Q: The target is a metallophosphoesterase from Bacillales, possibly a single domain of it: MLTKEKILLDSKVVQKPGNIVSDMDGEKVMLNIDNGNYYNLGEIGGVIWEMIKEPISIERLIYMLMEEFDVEKKDCESHLISFLTNLSSECLIEVLNR

The starting nanobody, numbered sequentially rather than by an antibody scheme, is: QLQLVETGGGLVKPGGSLRLSCVVSGFDIRVNEMAWVRQAPGKELEWVSSIIALFKRTYYEDSVKGRFTISTDNAKNTLYLQMSSLKPEDTAVYYCARIDLVISRIDYWGQGTQVTVSS

Backbone model:
């Protein structure tokens, strides 16, 4: 069953515990202790991962990424939602809808 | 329909140059991680280069660094690989691909274009 929480601009996301994370030349590689899978988040995904150590809204994440990377809001939102959806489908984050 | 169509392959002498093109329809290449991968005869698939155009980030396998350049023409939704200083070891079928974020897996790829580097 592929039940995915819908990720909205005012949703909050946070890391789930249980990952061993290594920084490899600016890229984040994770081992999930529960499922034994390796995930390569890459450079950009690693930046996003660090931003979600504590609960944070999607809207705030977008603005933080726009500040760091000089990207337009709509495009950043599209990439971010896709990335977070993939993390959620791998059970790596918790989506906190109000 | 999602479609990735590679062109620009051919026969070239060592030291020569080629530019590969990949015309993409069905999704926006700018906000996705796009890649070139290749398969030499009798070898496994090898990652060559990736780009996330939105964030202006490019990545290269060590053996092609300094010789190959990945780029996009976002208005044409087209991915390029500029190859220079070509070596016989670069002989392969080259594929344009979209990389699934997080699991780093190819979720869509094209039919490929043959590059042959030979005297």

How does it sit?

A: CDR1 meets target D75 and H79. CDR2 covers target I44, F69, V71 and H79 and reaches the acidic E43. CDR3 lies between the target's Y39–N40 strand and the helix bearing F83 and L87. These structures, and every gain, loss or neutral result that follows, are computed estimates rather than measurements.

Q: The first round is S104G, at a CDR3 serine hydrogen-bonded to target N40's backbone. What happens?

A: Predicted binding is improved, and the replacement is kept. Glycine only grazes N40, so contacts don't explain the gain; the loop may benefit from a freer backbone.

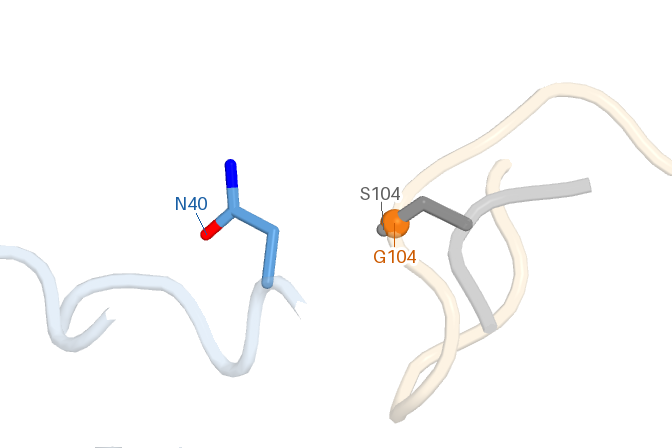
S104G beside target N40, with the old side chain gray, the new one orange and target residues blue. Dashes in these pictures mark polar contacts in a single prediction; a bond that most other predictions lack is treated as absent in the text.

Q: In CDR2, R57 forms a salt bridge with target E43 and leans on F69. What about R57H?

A: It is predicted to bind far worse, with no reliable placement. Histidine, shorter and mostly uncharged, probably cannot maintain the bridge.

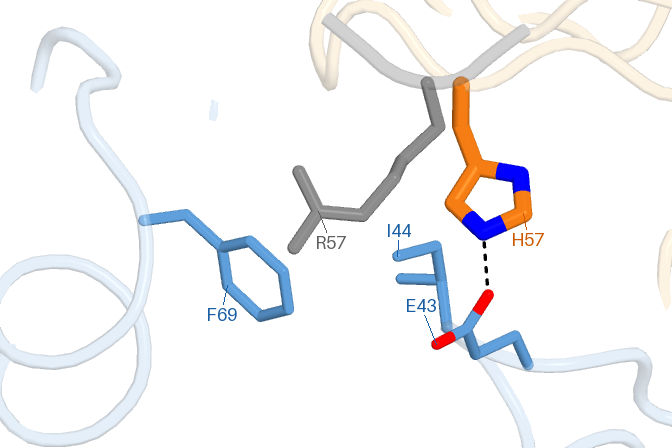
R57H with target E43, I44 and F69.

Q: L54I/I103L alters a CDR2 residue touching target V71, D75 and H79, and a CDR3 residue touching target Y39 and bonding to N40's backbone. The result?

A: The pair is predicted to boost binding and joins the best design so far. Both side chains keep their partners, the N40 bond drops out, and binder K56 gains contact with target D70, including a hydrogen bond to its backbone. Altered branching may improve the fit, but neither replacement can be credited alone.

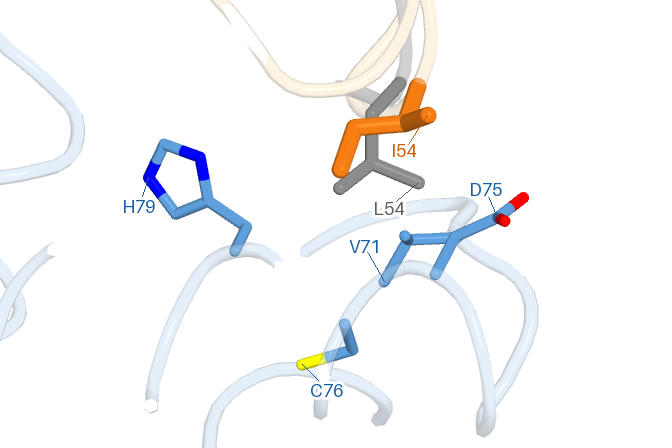
L54I with target V71, D75, C76 and H79.

Q: I52, in CDR2, only brushes target I44. How does I52T fare?

A: Predicted binding is sharply reduced, and no dependable pose emerges. That light contact doesn't explain it; isoleucine may support the loop's shape.

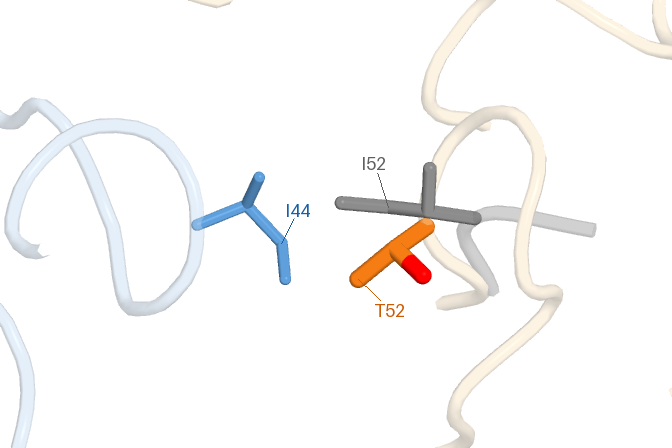
I52T laid onto the earlier design's pose, near target I44.

Q: F55 in CDR2 nestles among target I44, F69, V71 and H79, while L101 in CDR3 meets target H79 and F83. What does F55L/L101N do?

A: It is predicted to be very harmful, leaving the placement uncertain. Both replacements remove nonpolar surface, so either could be responsible.

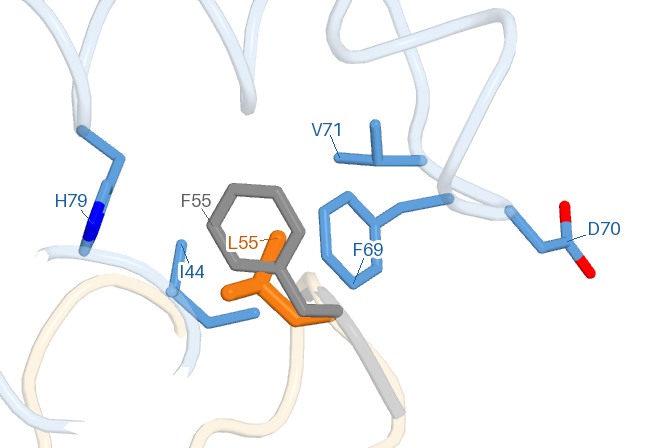
F55L overlaid on the earlier pose, with target I44, F69, D70, V71 and H79.

Q: And G104Y, where glycine just skims target N40?

A: This is predicted to diminish binding greatly. Tyrosine rests against N40, but binder L103 trades target Y39 for E90, L101 leaves target H79, and K56 loses its bond to target D70. The ring probably displaces CDR3.

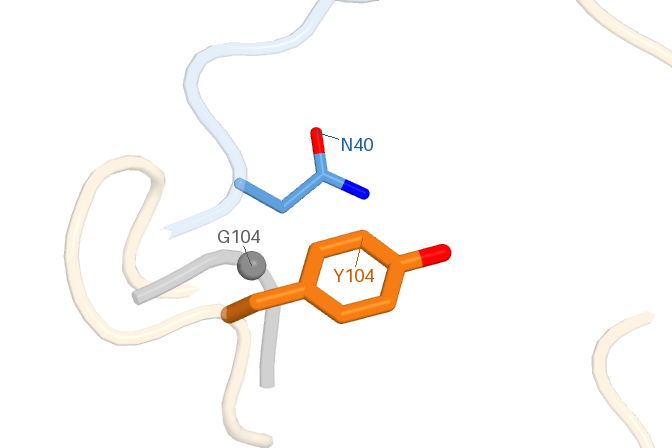
G104Y beside target N40.

Q: What about F55L alone, amid target I44, F69, V71 and H79?

A: It is predicted to bind much worse, without a trustworthy pose, even with L101 intact. Leucine likely cannot fill the space a flat aromatic ring occupies.

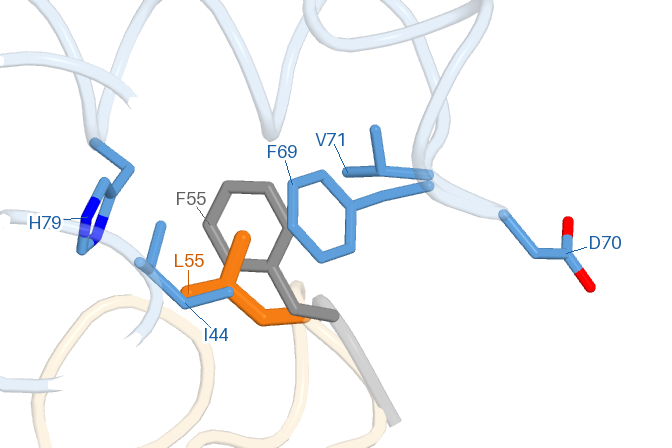
F55L alone, overlaid on the earlier pose, with target I44, F69, D70, V71 and H79.

Q: In the best design so far, CDR3's D100 has no lasting target contact. What comes of D100I?

A: The replacement is predicted to be helpful and is carried forward. Isoleucine hardly reaches target N86, but binder L101 gains target S82 and a backbone hydrogen bond to N86, and I52 meets target H79. Some packing against target D70 and L41 is lost. Removing a charge beside a nonpolar patch may let the loop settle.

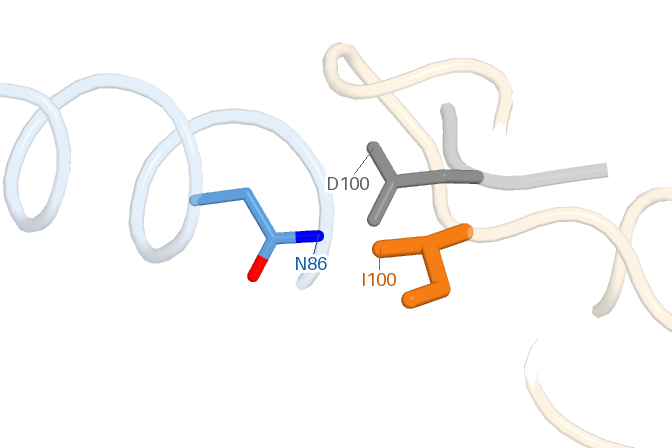
D100I beside target N86.

Q: With I52 now against target H79, what does I52P do?

A: Predicted binding is greatly reduced, with no convincing pose. Proline may distort CDR2 and, like threonine, offers less nonpolar bulk.

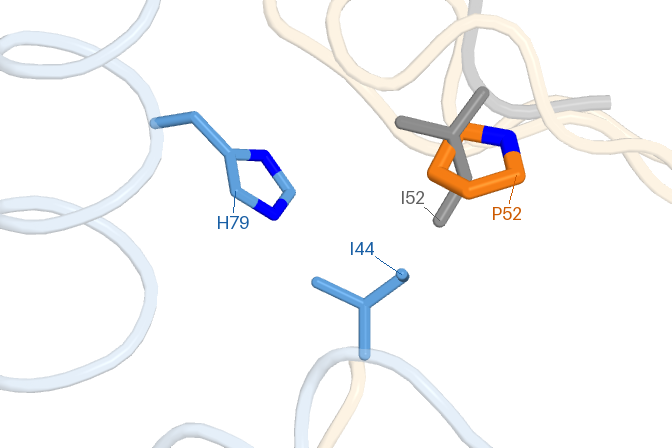
I52P with target I44 and H79.

Q: How about R57S, at the arginine pairing with target E43 and touching F69?

A: It is predicted to be very harmful. Serine merely grazes target I44, and binder L101 loses target S82. As with histidine, the missing reach and charge probably matter.

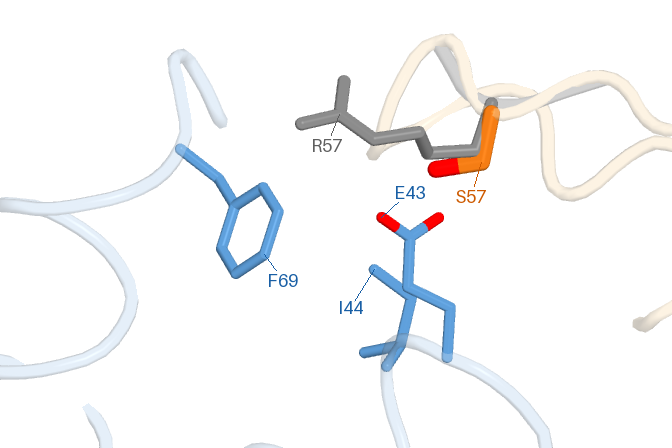
R57S with target E43, I44 and F69.

Q: I54 lies against target V71, D75 and H79. What follows from I54Y?

A: The variant is predicted to bind far worse and cannot be placed reliably. A site accommodating leucine or isoleucine may be too tight for tyrosine.

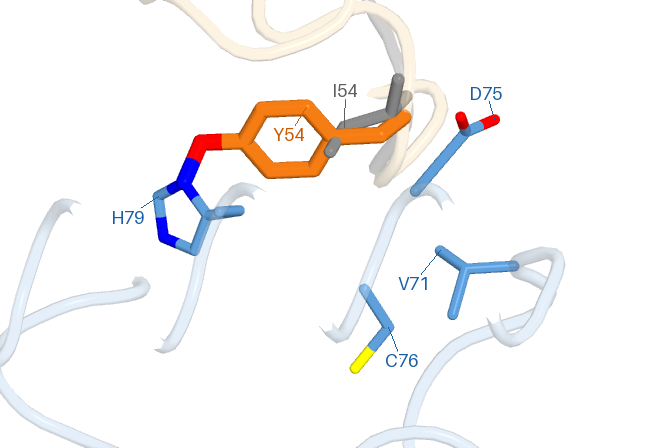
I54Y with target V71, D75, C76 and H79.

Q: And L103Y, where leucine contacts target Y39 and E90?

A: Predicted binding is essentially unchanged, so leucine stays. Tyrosine swaps target Y39 for N86 and hydrogen-bonds to E90. Elsewhere, packing on target D70 returns while some contacts with H79 and V71 disappear, so gains and losses may cancel.

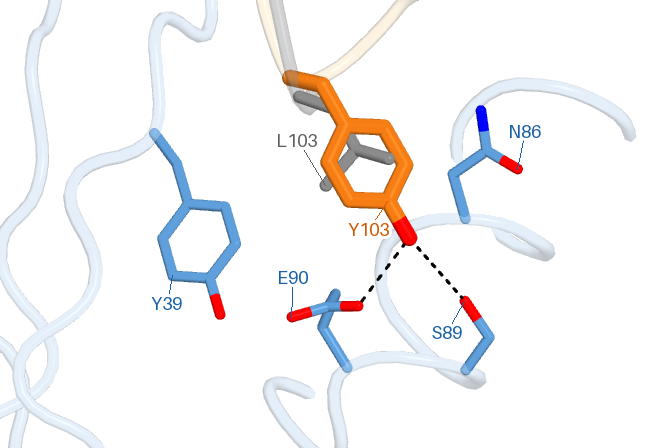
L103Y with target Y39, N86, S89 and E90.

Q: CDR2's Y59 touches and hydrogen-bonds to target E43. What about Y59K?

A: It is predicted to be harmless but is not adopted. Lysine forms a salt bridge with target E27 instead, apparently an even trade between acidic partners.

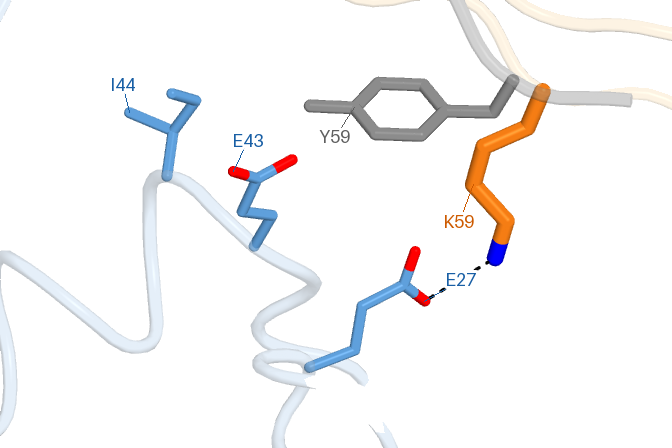
Y59K with target E27, E43 and I44.

Q: V102, in CDR3, sits among target Y39, F83, N86 and L87, pairing backbones with N40. How does V102S fare?

A: It is predicted to diminish binding. Serine keeps target F83 and L87 and bonds to F83's backbone, but loses the other partners, while binder L101 leaves target S82. A small polar group seems poorly suited to this largely nonpolar pocket.

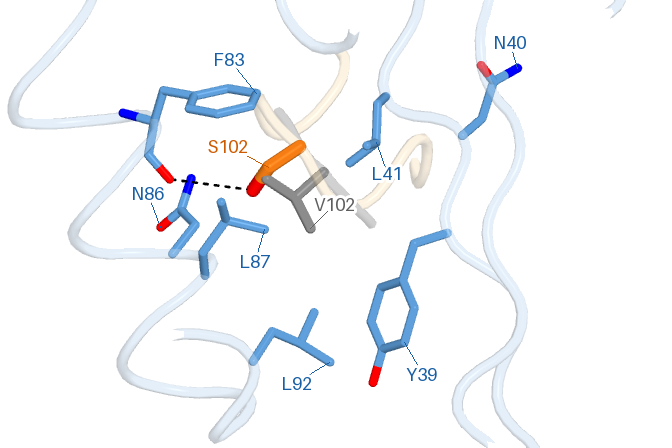
V102S with target Y39, N40, L41, F83, N86, L87 and L92.

Q: In CDR1, V31's backbone hydrogen-bonds to target H79. What does V31Q change?

A: Predicted binding is about the same, and valine remains. Glutamine bonds to target D75 instead, binder I52 shifts from target H79 to I44, and I54 loses target V71. The new contacts may offset the lost ones.

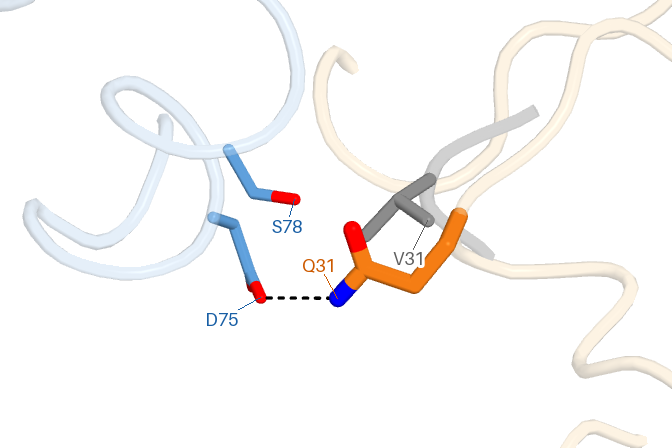
V31Q with target D75 and S78.

Q: I54L/L101Q restores leucine beside target V71, D75 and H79, and replaces the residue touching target H79, S82 and F83 whose backbone bonds to N86. The outcome?

A: Predicted binding is strongly reduced. L54 keeps the same partners. Q101 retains target F83 and N86, but loses S82 and exchanges packing against H79 for a hydrogen bond; binder I52 also leaves H79. Polarity at 101 is a plausible cause, though this round doesn't separate the replacements.

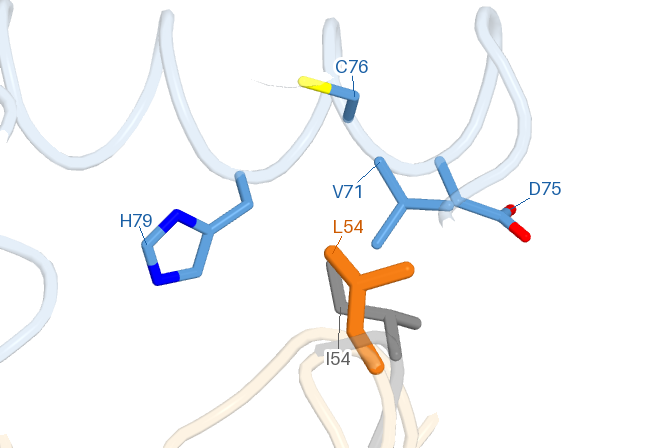
I54L with target V71, D75, C76 and H79.

Q: R30 and K56 form salt bridges with target D75 and D70, respectively. What about R30N/K56D?

A: Together they are predicted to be harmless, though neither is kept. Both positions lose steady target contact, and binder D28 ends up near the like-charged target D75. Those bridges may be exposed to water and contribute little.

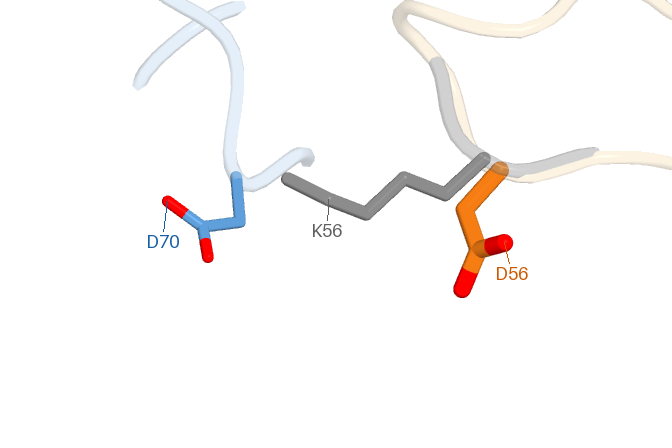
K56D beside target D70.

Q: And F55Y, at the ring surrounded by target I44, F69, V71 and H79?

A: Predicted binding is roughly unchanged, so phenylalanine stays. Tyrosine holds the same partners, although binder V31 and I52 lose target H79. Given the leucine result, the aromatic ring appears to be what counts.

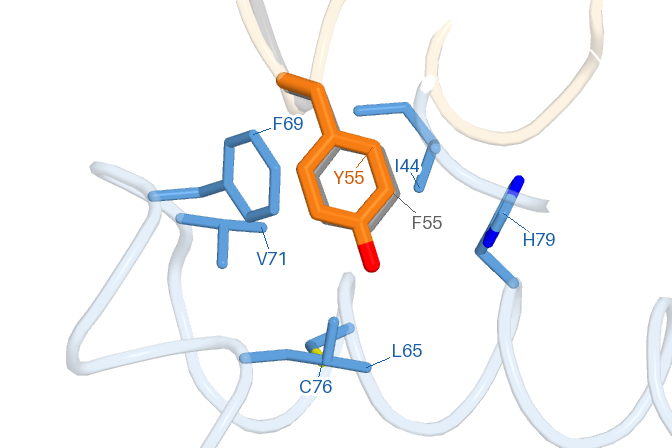
F55Y with target I44, L65, F69, V71, C76 and H79.

Q: Which design is best overall?

A: The one carrying L54I/D100I/I103L/S104G, which has a confidently modelled interface and is predicted to bind far better than the start: QLQLVETGGGLVKPGGSLRLSCVVSGFDIRVNEMAWVRQAPGKELEWVSSIIAIFKRTYYEDSVKGRFTISTDNAKNTLYLQMSSLKPEDTAVYYCARIILVLGRIDYWGQGTQVTVSS

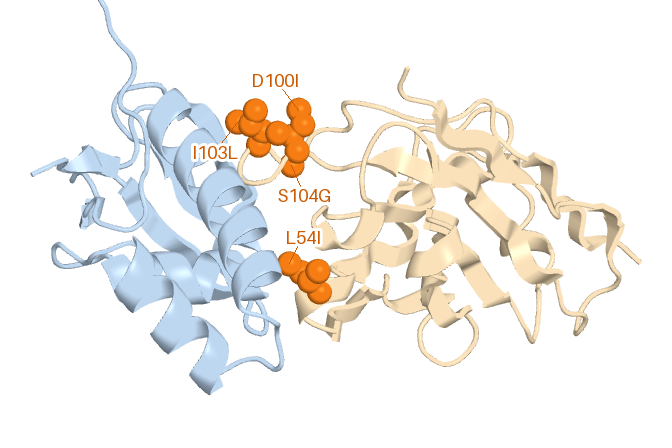
The whole final complex, with the target pale blue, the binder pale orange and side chains that differ from the start as orange spheres.

Q: What does this target want from a binder?

A: In CDR2, the predictions favor an aromatic ring at 55 against target I44, F69, V71 and H79, branched nonpolar side chains at 52 and 54, and arginine at 57 for target E43. In CDR3, they favor valine at 102 between target Y39 and F83, isoleucine over aspartate at 100, glycine at 104 and, less certainly, leucine at 101. Binder positions 30, 31, 56, 59 and 103 appear more tolerant. The predictions argue against shortening R57, losing the ring at 55, placing tyrosine at 54 or 104, using threonine or proline at 52, and making 102, or probably 101, polar.